The target is the ricin B-type lectin domain of abrin-c, from Abrus precatorius. The starting design is a helical minibinder of 63 residues, and the prediction finds no settled way for it to sit on the target.

Target sequence: TSPFVTSISGYSDLCMQAQGSNVWLADCDNNKKEQQWALYTDGSIRSVQNTNNCLTSKDHKQGSPIVLMACSNGWASQRWLFKNDGSIYNLHDDMVMDVKRSDPSLKEIILHPYHGKPNQIWLTL

Starting binder: MEEILEKMTAEELRELHRALVEEYKYERRQSKHGYDGKRVAKLLQEVFRAQMKLHDKAFRENQ

Predicted complex (target, then binder):
């Protein structure tokens, strides 16, 4: 199945960027492969640089970081839904991707209950 | 808008999305002049939802 490839823009118009196993926001740059994400129909969001690297809710708890880990079939912490409210939602944890304290300089995207403020709103570009 | 999007092909939706992305970037560059891109961002979300609906349908039909 061919994935949908996109950049993901969030808080302060910054783009989601892979950096090793870390994920944070950085200035958007169409030439950076680190900012290209493949959205698979199984709900996984994978790095285009390595399609065996999946965005993962590491600890399934509020405040836990979203990281890149090896993709595993059926692993609920790697399943995400882009919802109409602009959030990227994990069904298993009933929580969303959130820029910690609305401060991208902390270099943390975390799992947090939905509240709808700008640090939980994402756009595919 | 939803009715129009539901009738579009994957290629048409991809082209529309690309065009809206460029419009969004332009409006964000003009933000100091009162443009904030909210309308275009909303359209981008609607197009993305249509793309995902079509992509998900293709997966189920090809399993």
């Amino acid at each position: 199945t061919s994935p949908f490839v996109t950049s993901i823009s969030g808080y302060s118009d910054l783009c989601m960027q892979a950096q090793g196993s870390n994920v944070w926001l950085a200035d958007c740059d169409n030439n950076k492969k680190e900012q290209q994400w493949a959205l698979y129909t199984d709900g996984s969001i994978r790095s285009v640089q390595n399609t065996n690297n999946c965005l993962t809710s590491k600890d399934h708890k509020q405040g836990s970081p979203i990281v890149l880990m090896a993709c595993s079939n059926g692993w609920a912490s790697q399943r995400w839904l882009f919802k109409n409210d602009g959030s990227i939602y994990n069904l298993h944890d009933d929580m969303v991707m959130d820029v910690k304290r609305s401060d991208p300089s902390l270099k943390e995207i975390i799992l947090h209950p939905y509240h709808g403020k700008p640090n939980q709103i994402w756009l595919t570009l | 808008m939803e009715e129009i999007l539901e009738k579009m092909t994957a290629e048409e939706l991809r082209e529309l999305h690309r065009a809206l992305v460029e419009e969004y970037k332009y409006e964000r560059r003009q933000s100091k002049h009162g443009y904030d891109g909210k309308r275009v961002a909303k359209l981008l979300q609607e197009v993305f939802r249509a793309q995902m609906k079509l992509h998900d349908k293709a997966f189920r039909e090809n399993q």

Every structure and binding outcome here is computed, not measured. Each trial makes one or more swaps in the template, the best binder so far, and is judged against it.

## Trial 1

With no settled contacts to go on, what does Phe48Leu do in the binder's third helix?

Result: Predicted affinity is about level, and the template stays. The smaller side chain leaves the binder without a reliable pose.

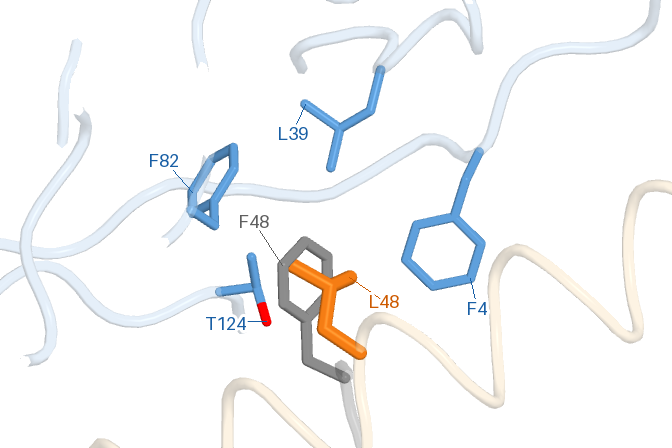
Phe48Leu near target Phe4, Leu39, Phe82 and Thr124, with the old side chain gray, the new one orange and target residues blue. Throughout, dashed lines are the polar contacts of just the one model drawn; the text counts only contacts that most of the models share.

## Trial 2

His17, in the second helix, has no known partner. How does His17Tyr fare?

Result: Predicted binding is weaker, so the swap is dropped. The pose stays uncertain, and no contacts explain why.

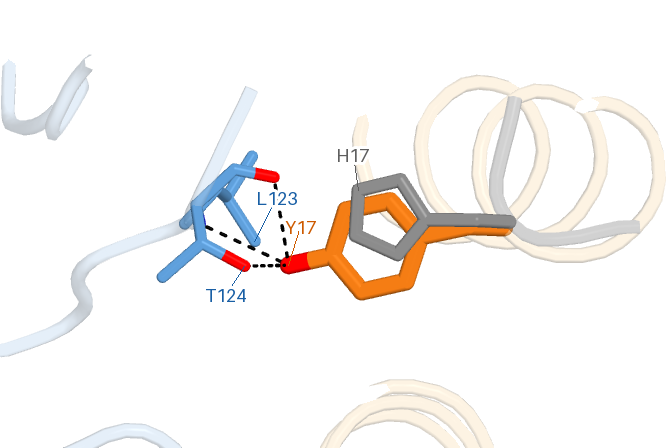
His17Tyr near target Leu123 and Thr124, with the old binder laid onto the new pose.

## Trial 3

What follows from Leu44Asn + Arg49Lys, at third-helix positions with no established contacts?

Result: Predicted affinity falls, and the pair is discarded. With the binder still unplaced, neither swap can be singled out.

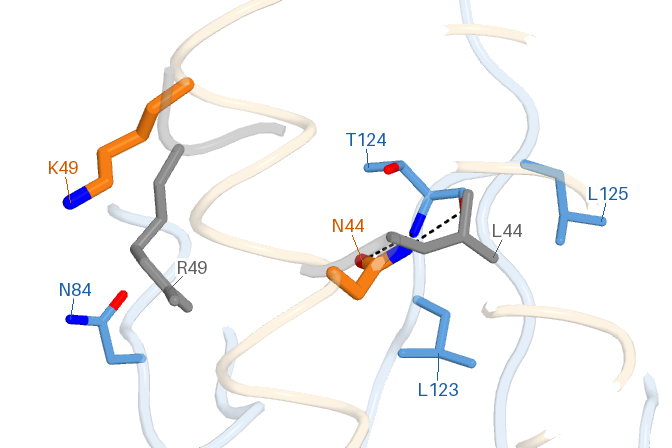
Leu44Asn + Arg49Lys near target Asn84, Leu123, Thr124 and Leu125.

## Trial 4

Phe48 still has no definite partner. What does the larger ring of Phe48Trp do?

Result: It is predicted to diminish binding and is not kept. Bulk may be unwelcome here, though there is no dependable pose to check.

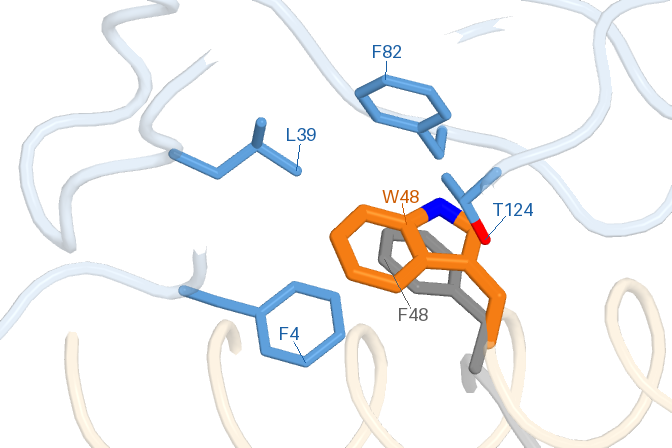
Phe48Trp near target Phe4, Leu39, Phe82 and Thr124.

## Trial 5

Ala41, in the third helix, also lacks known contacts. What happens with Ala41Val?

Result: Predicted affinity rises, and this becomes the template. The binder now takes a definite pose, with Val41 against the target's Ile121. The added hydrophobic surface probably helps seat the helix.

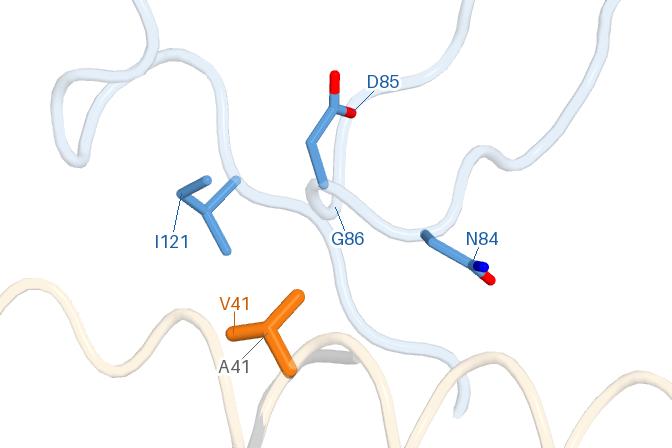
Ala41Val near target Asn84, Asp85, Gly86 and Ile121, with the old binder laid onto the new pose.

## Trial 6

Gln45 rests on the target's Lys83 and Asn84 and hydrogen-bonds to its Trp122 backbone. How does Gln45Glu compare?

Result: Predicted binding is weaker, and the swap is rejected. The pose becomes uncertain again, perhaps because a negative charge is costly to bury here.

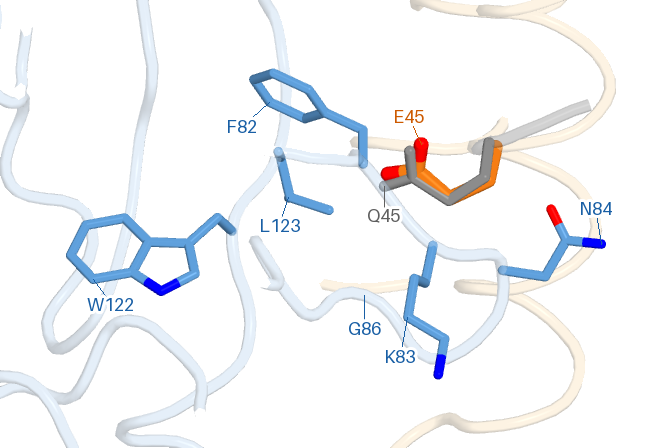
Gln45Glu near target Lys83, Asn84 and Trp122.

## Trial 7

Lys25 lies against the target's Asp13, while Arg49 hydrogen-bonds to its Asn84 and Phe82 backbone. What does Lys25His + Arg49His do?

Result: The pair is predicted to diminish binding and is dropped. No clear pose survives. Histidine is shorter and mostly uncharged, so either position may fail to engage its partners.

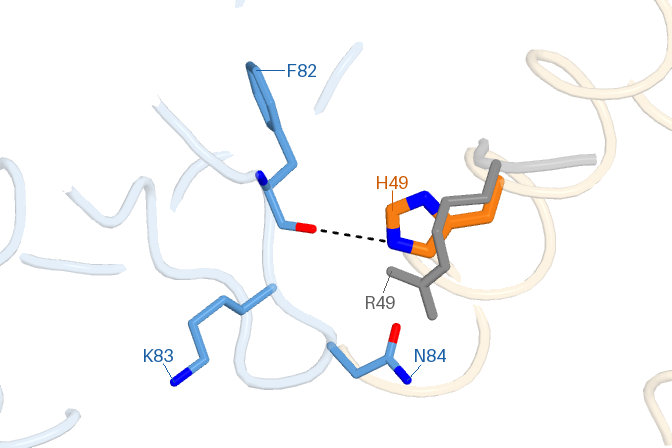
Arg49His near target Phe82, Lys83 and Asn84.

## Trial 8

Phe48 now sits among the target's Phe4, Leu39, Phe82 and Thr124. What does Phe48Leu do in this setting?

Result: Predicted affinity rises, and the swap joins the template. Leu48 keeps these partners except Leu39, and the binder's His55 gains a hydrogen bond to the target's Ser2. Leucine may let the helix settle better, a benefit that perhaps needs an established pose to show.

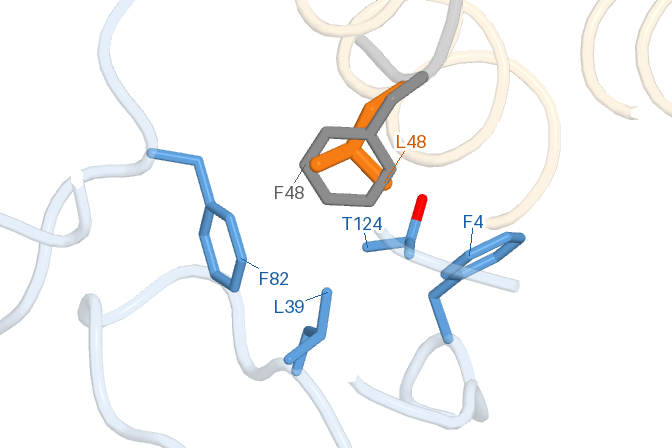
Phe48Leu near target Phe4, Leu39, Phe82 and Thr124.

## Trial 9

Lys42 touches the target's Asn84, and Phe59 covers its Thr1 and Ser2. What comes of Lys42Ala + Phe59Trp?

Result: Predicted binding is stronger, and both swaps carry forward. Each position keeps its partners, and the binder's Arg49 picks up its hydrogen bond to the target's Phe82 backbone again. The broader ring may help, but this trial cannot divide the credit.

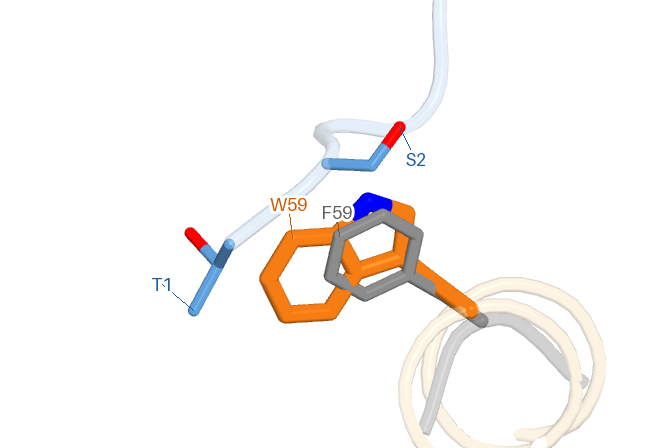
Phe59Trp near target Thr1 and Ser2.

## Trial 10

Glu46 hydrogen-bonds to the target's Asn84, and Met52 nestles against its Phe4 and Leu39. How does Glu46Leu + Met52Gln fare?

Result: Predicted affinity falls sharply, so the template stands. The binder loses its defined pose. A polar amide on a hydrophobic patch is a plausible cause, though the swap at 46 may contribute.

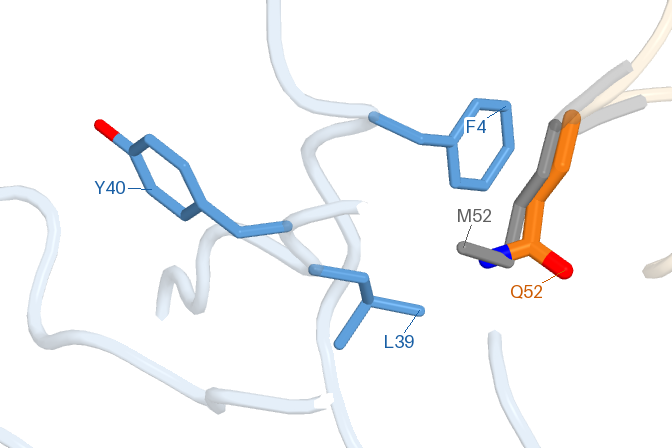
Met52Gln near target Phe4, Leu39 and Tyr40.

## Trial 11

Trp59 lies over the target's Thr1 and Ser2. What is the effect of Trp59Leu?

Result: It is predicted to diminish binding, and tryptophan stays. Leu59 reaches the same residues, but the binder's His55 loses its hydrogen bond to Ser2. A smaller side chain may support this end of the interface less well.

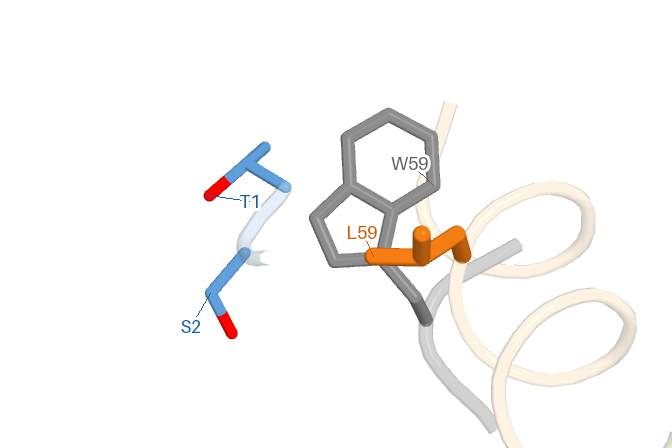
Trp59Leu near target Thr1 and Ser2.

## Trial 12

Ala42 touches the target's Asn84. What does Ala42Tyr change?

Result: Predicted binding is weaker, and alanine is retained. Tyr42 still meets Asn84, so the contacts do not explain the loss, but the ring finds no new partner.

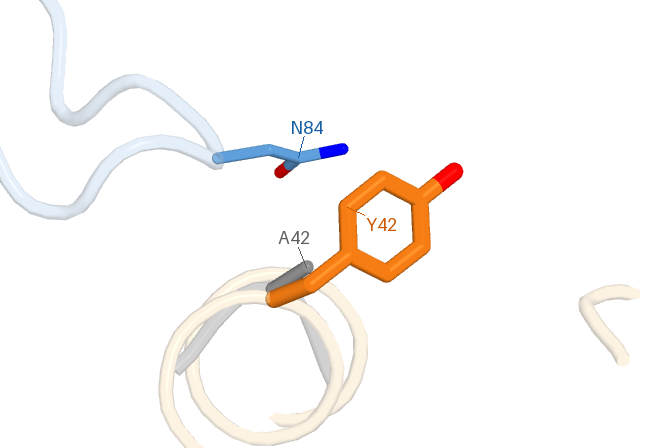
Ala42Tyr near target Asn84.

## Trial 13

His17 hydrogen-bonds to the target's Thr124, including its backbone, and leans on its Leu125. How does His17Asn compare?

Result: The swap is predicted to boost binding and is adopted. Asn17 keeps only the backbone bond, while the binder's Lys25 touches the target's Asp13 again and Arg29 gains a salt bridge to it. A compact polar residue may let the second helix sit better, which would also fit tyrosine's poor showing.

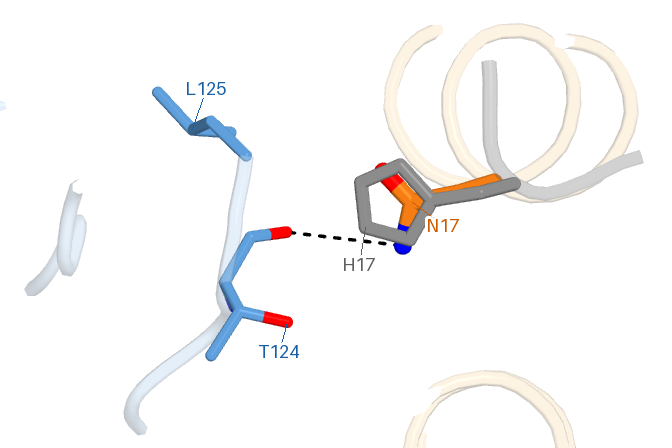
His17Asn near target Thr124 and Leu125.

## Trial 14

Ala42 adjoins the target's Asn84, and Met52 spans its Phe4 and Leu39. What happens with Ala42Ile + Met52Leu?

Result: Predicted binding is much weaker, and neither swap is kept. Ile42 still touches Asn84, but Leu52 reaches only Phe4. The binder's Leu48 loses a regained contact with Leu39, and its Lys25 and Arg28 let go of the target's Asp13. Either branched side chain could be shifting the helices.

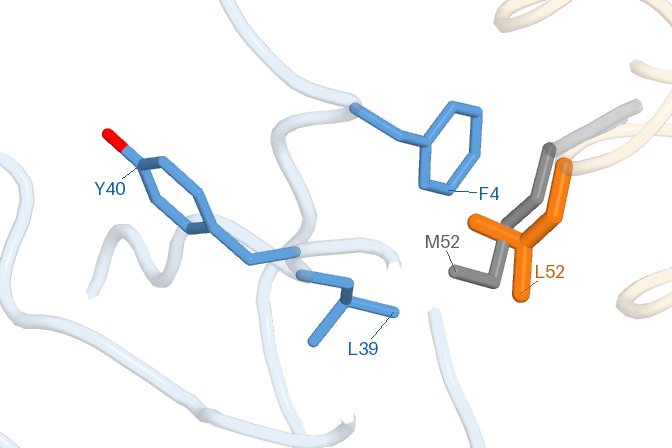
Met52Leu near target Phe4, Leu39 and Tyr40.

## Trial 15

Val21 presses on the target's Leu123 and Leu125, and Arg49 hydrogen-bonds to its Asn84. What does Val21Ala + Arg49Lys do?

Result: Predicted affinity falls, and the pair is set aside. Lys49 keeps the bond, but Ala21 only grazes the leucines. That lost packing is the likelier cause, despite new contacts from the binder's Tyr24 and Lys25 to the target's Ile121 and Leu123, respectively.

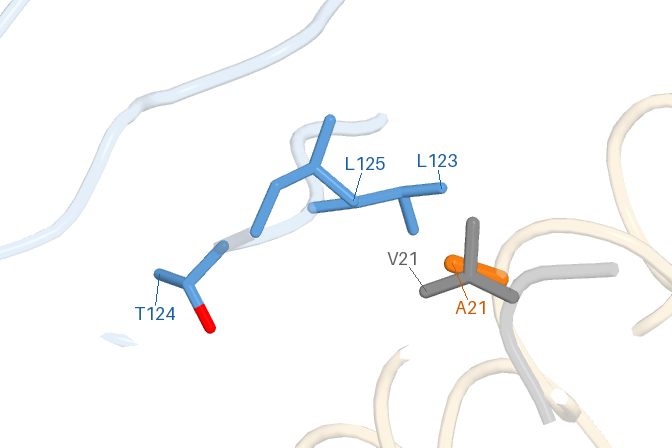
Val21Ala near target Leu123, Thr124 and Leu125.

## Trial 16

Trp59 still covers the target's Thr1 and Ser2. How does Trp59Phe fare on its own?

Result: Predicted binding is weaker, so tryptophan remains. Phe59 has the same partners, and the binder's Ala42 even gains a backbone hydrogen bond to the target's Asn84. Since leucine also trails, tryptophan's broad surface probably matters.

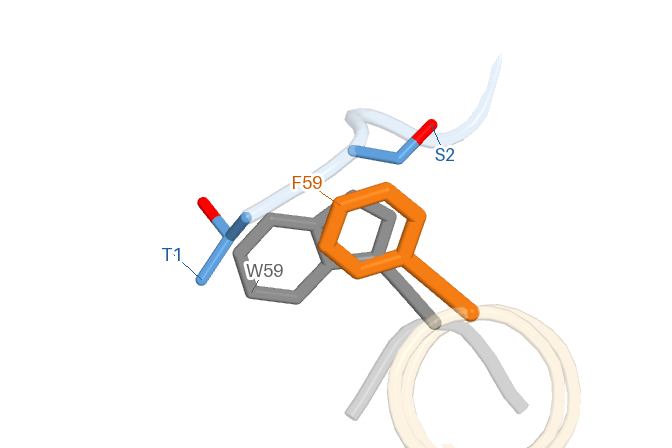
Trp59Phe near target Thr1 and Ser2.

## Trial 17

Lys25 touches the target's Asp13, while Gln45 contacts its Lys83, Asn84 and Trp122 backbone. What follows from Lys25Arg + Gln45Ala?

Result: Predicted affinity rises, giving a new template. Arg25 forms a salt bridge with Asp13 and a hydrogen bond to the target's Ser9. Ala45 touches only Asn84, and the binder's Asp56 now meets the target's Thr41. Arginine's branched, charged tip may explain the gain, though neither swap is tested alone.

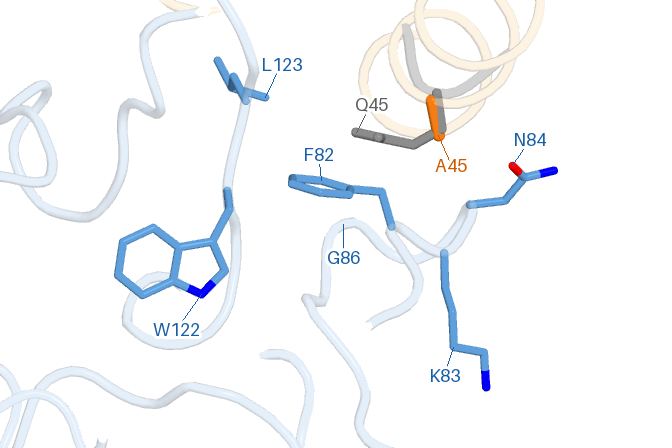
Gln45Ala near target Lys83, Asn84 and Trp122.

## Trial 18

Glu23 has no lasting target contact, and Glu46 now just brushes the target's Asn84. What does Glu23Arg + Glu46Met do?

Result: Predicted affinity is essentially unchanged, and the template stays. Neither new residue engages the target further, and the binder's Asp56 leaves the target's Thr41. Both positions seem peripheral.

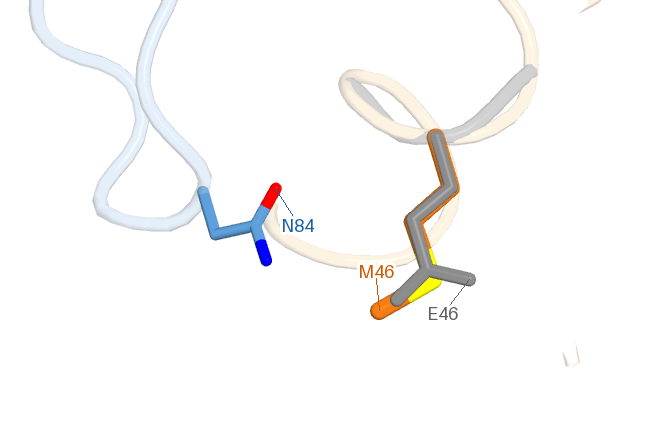
Glu46Met near target Asn84.

## What the target wants

The best design comes from trial 17 and carries His17Asn + Lys25Arg + Ala41Val + Lys42Ala + Gln45Ala + Phe48Leu + Phe59Trp. Its predicted binding is far stronger than the start's, with a confidently modelled interface.

Final binder: MEEILEKMTAEELRELNRALVEEYRYERRQSKHGYDGKRVVALLAEVLRAQMKLHDKAWRENQ

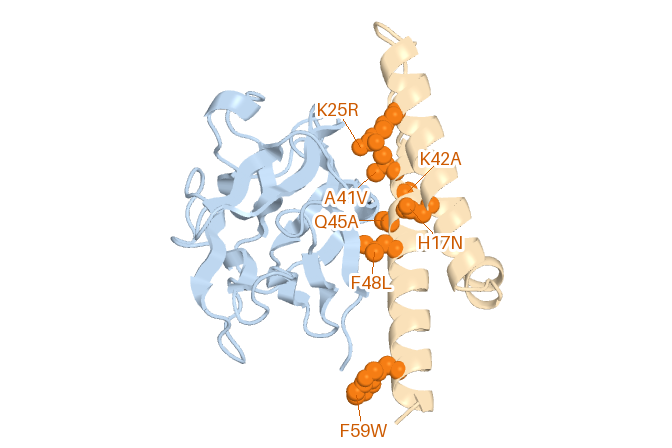
The final complex, with the target pale blue, the binder pale orange and side chains that differ from the start as orange spheres.

The predictions favor a hydrophobic center of moderately sized side chains. Binder Val41 meets target Ile121, binder Leu48 and Met52 cover the patch around target Phe4 and Leu39, and binder Val21, Tyr24 and Leu44 gather on target Leu123. At the target's N-terminus, they favor a broad tryptophan at binder position 59, with His55 hydrogen-bonding nearby.

Around this center they favor well-placed polar groups: a compact Asn17 for the target's Thr124 backbone, arginines at 25, 28 and 29 for its Asp13, and Arg49 for its Asn84 and Phe82 backbone. Alanine suffices at binder positions 42 and 45.

The predictions disfavor tyrosine at 17 or 42, glutamate at 45, large aromatics at 48 and smaller residues at 59. Replacing Met52 or Arg49, or trimming Val21, also looks risky, though that evidence comes only from paired swaps.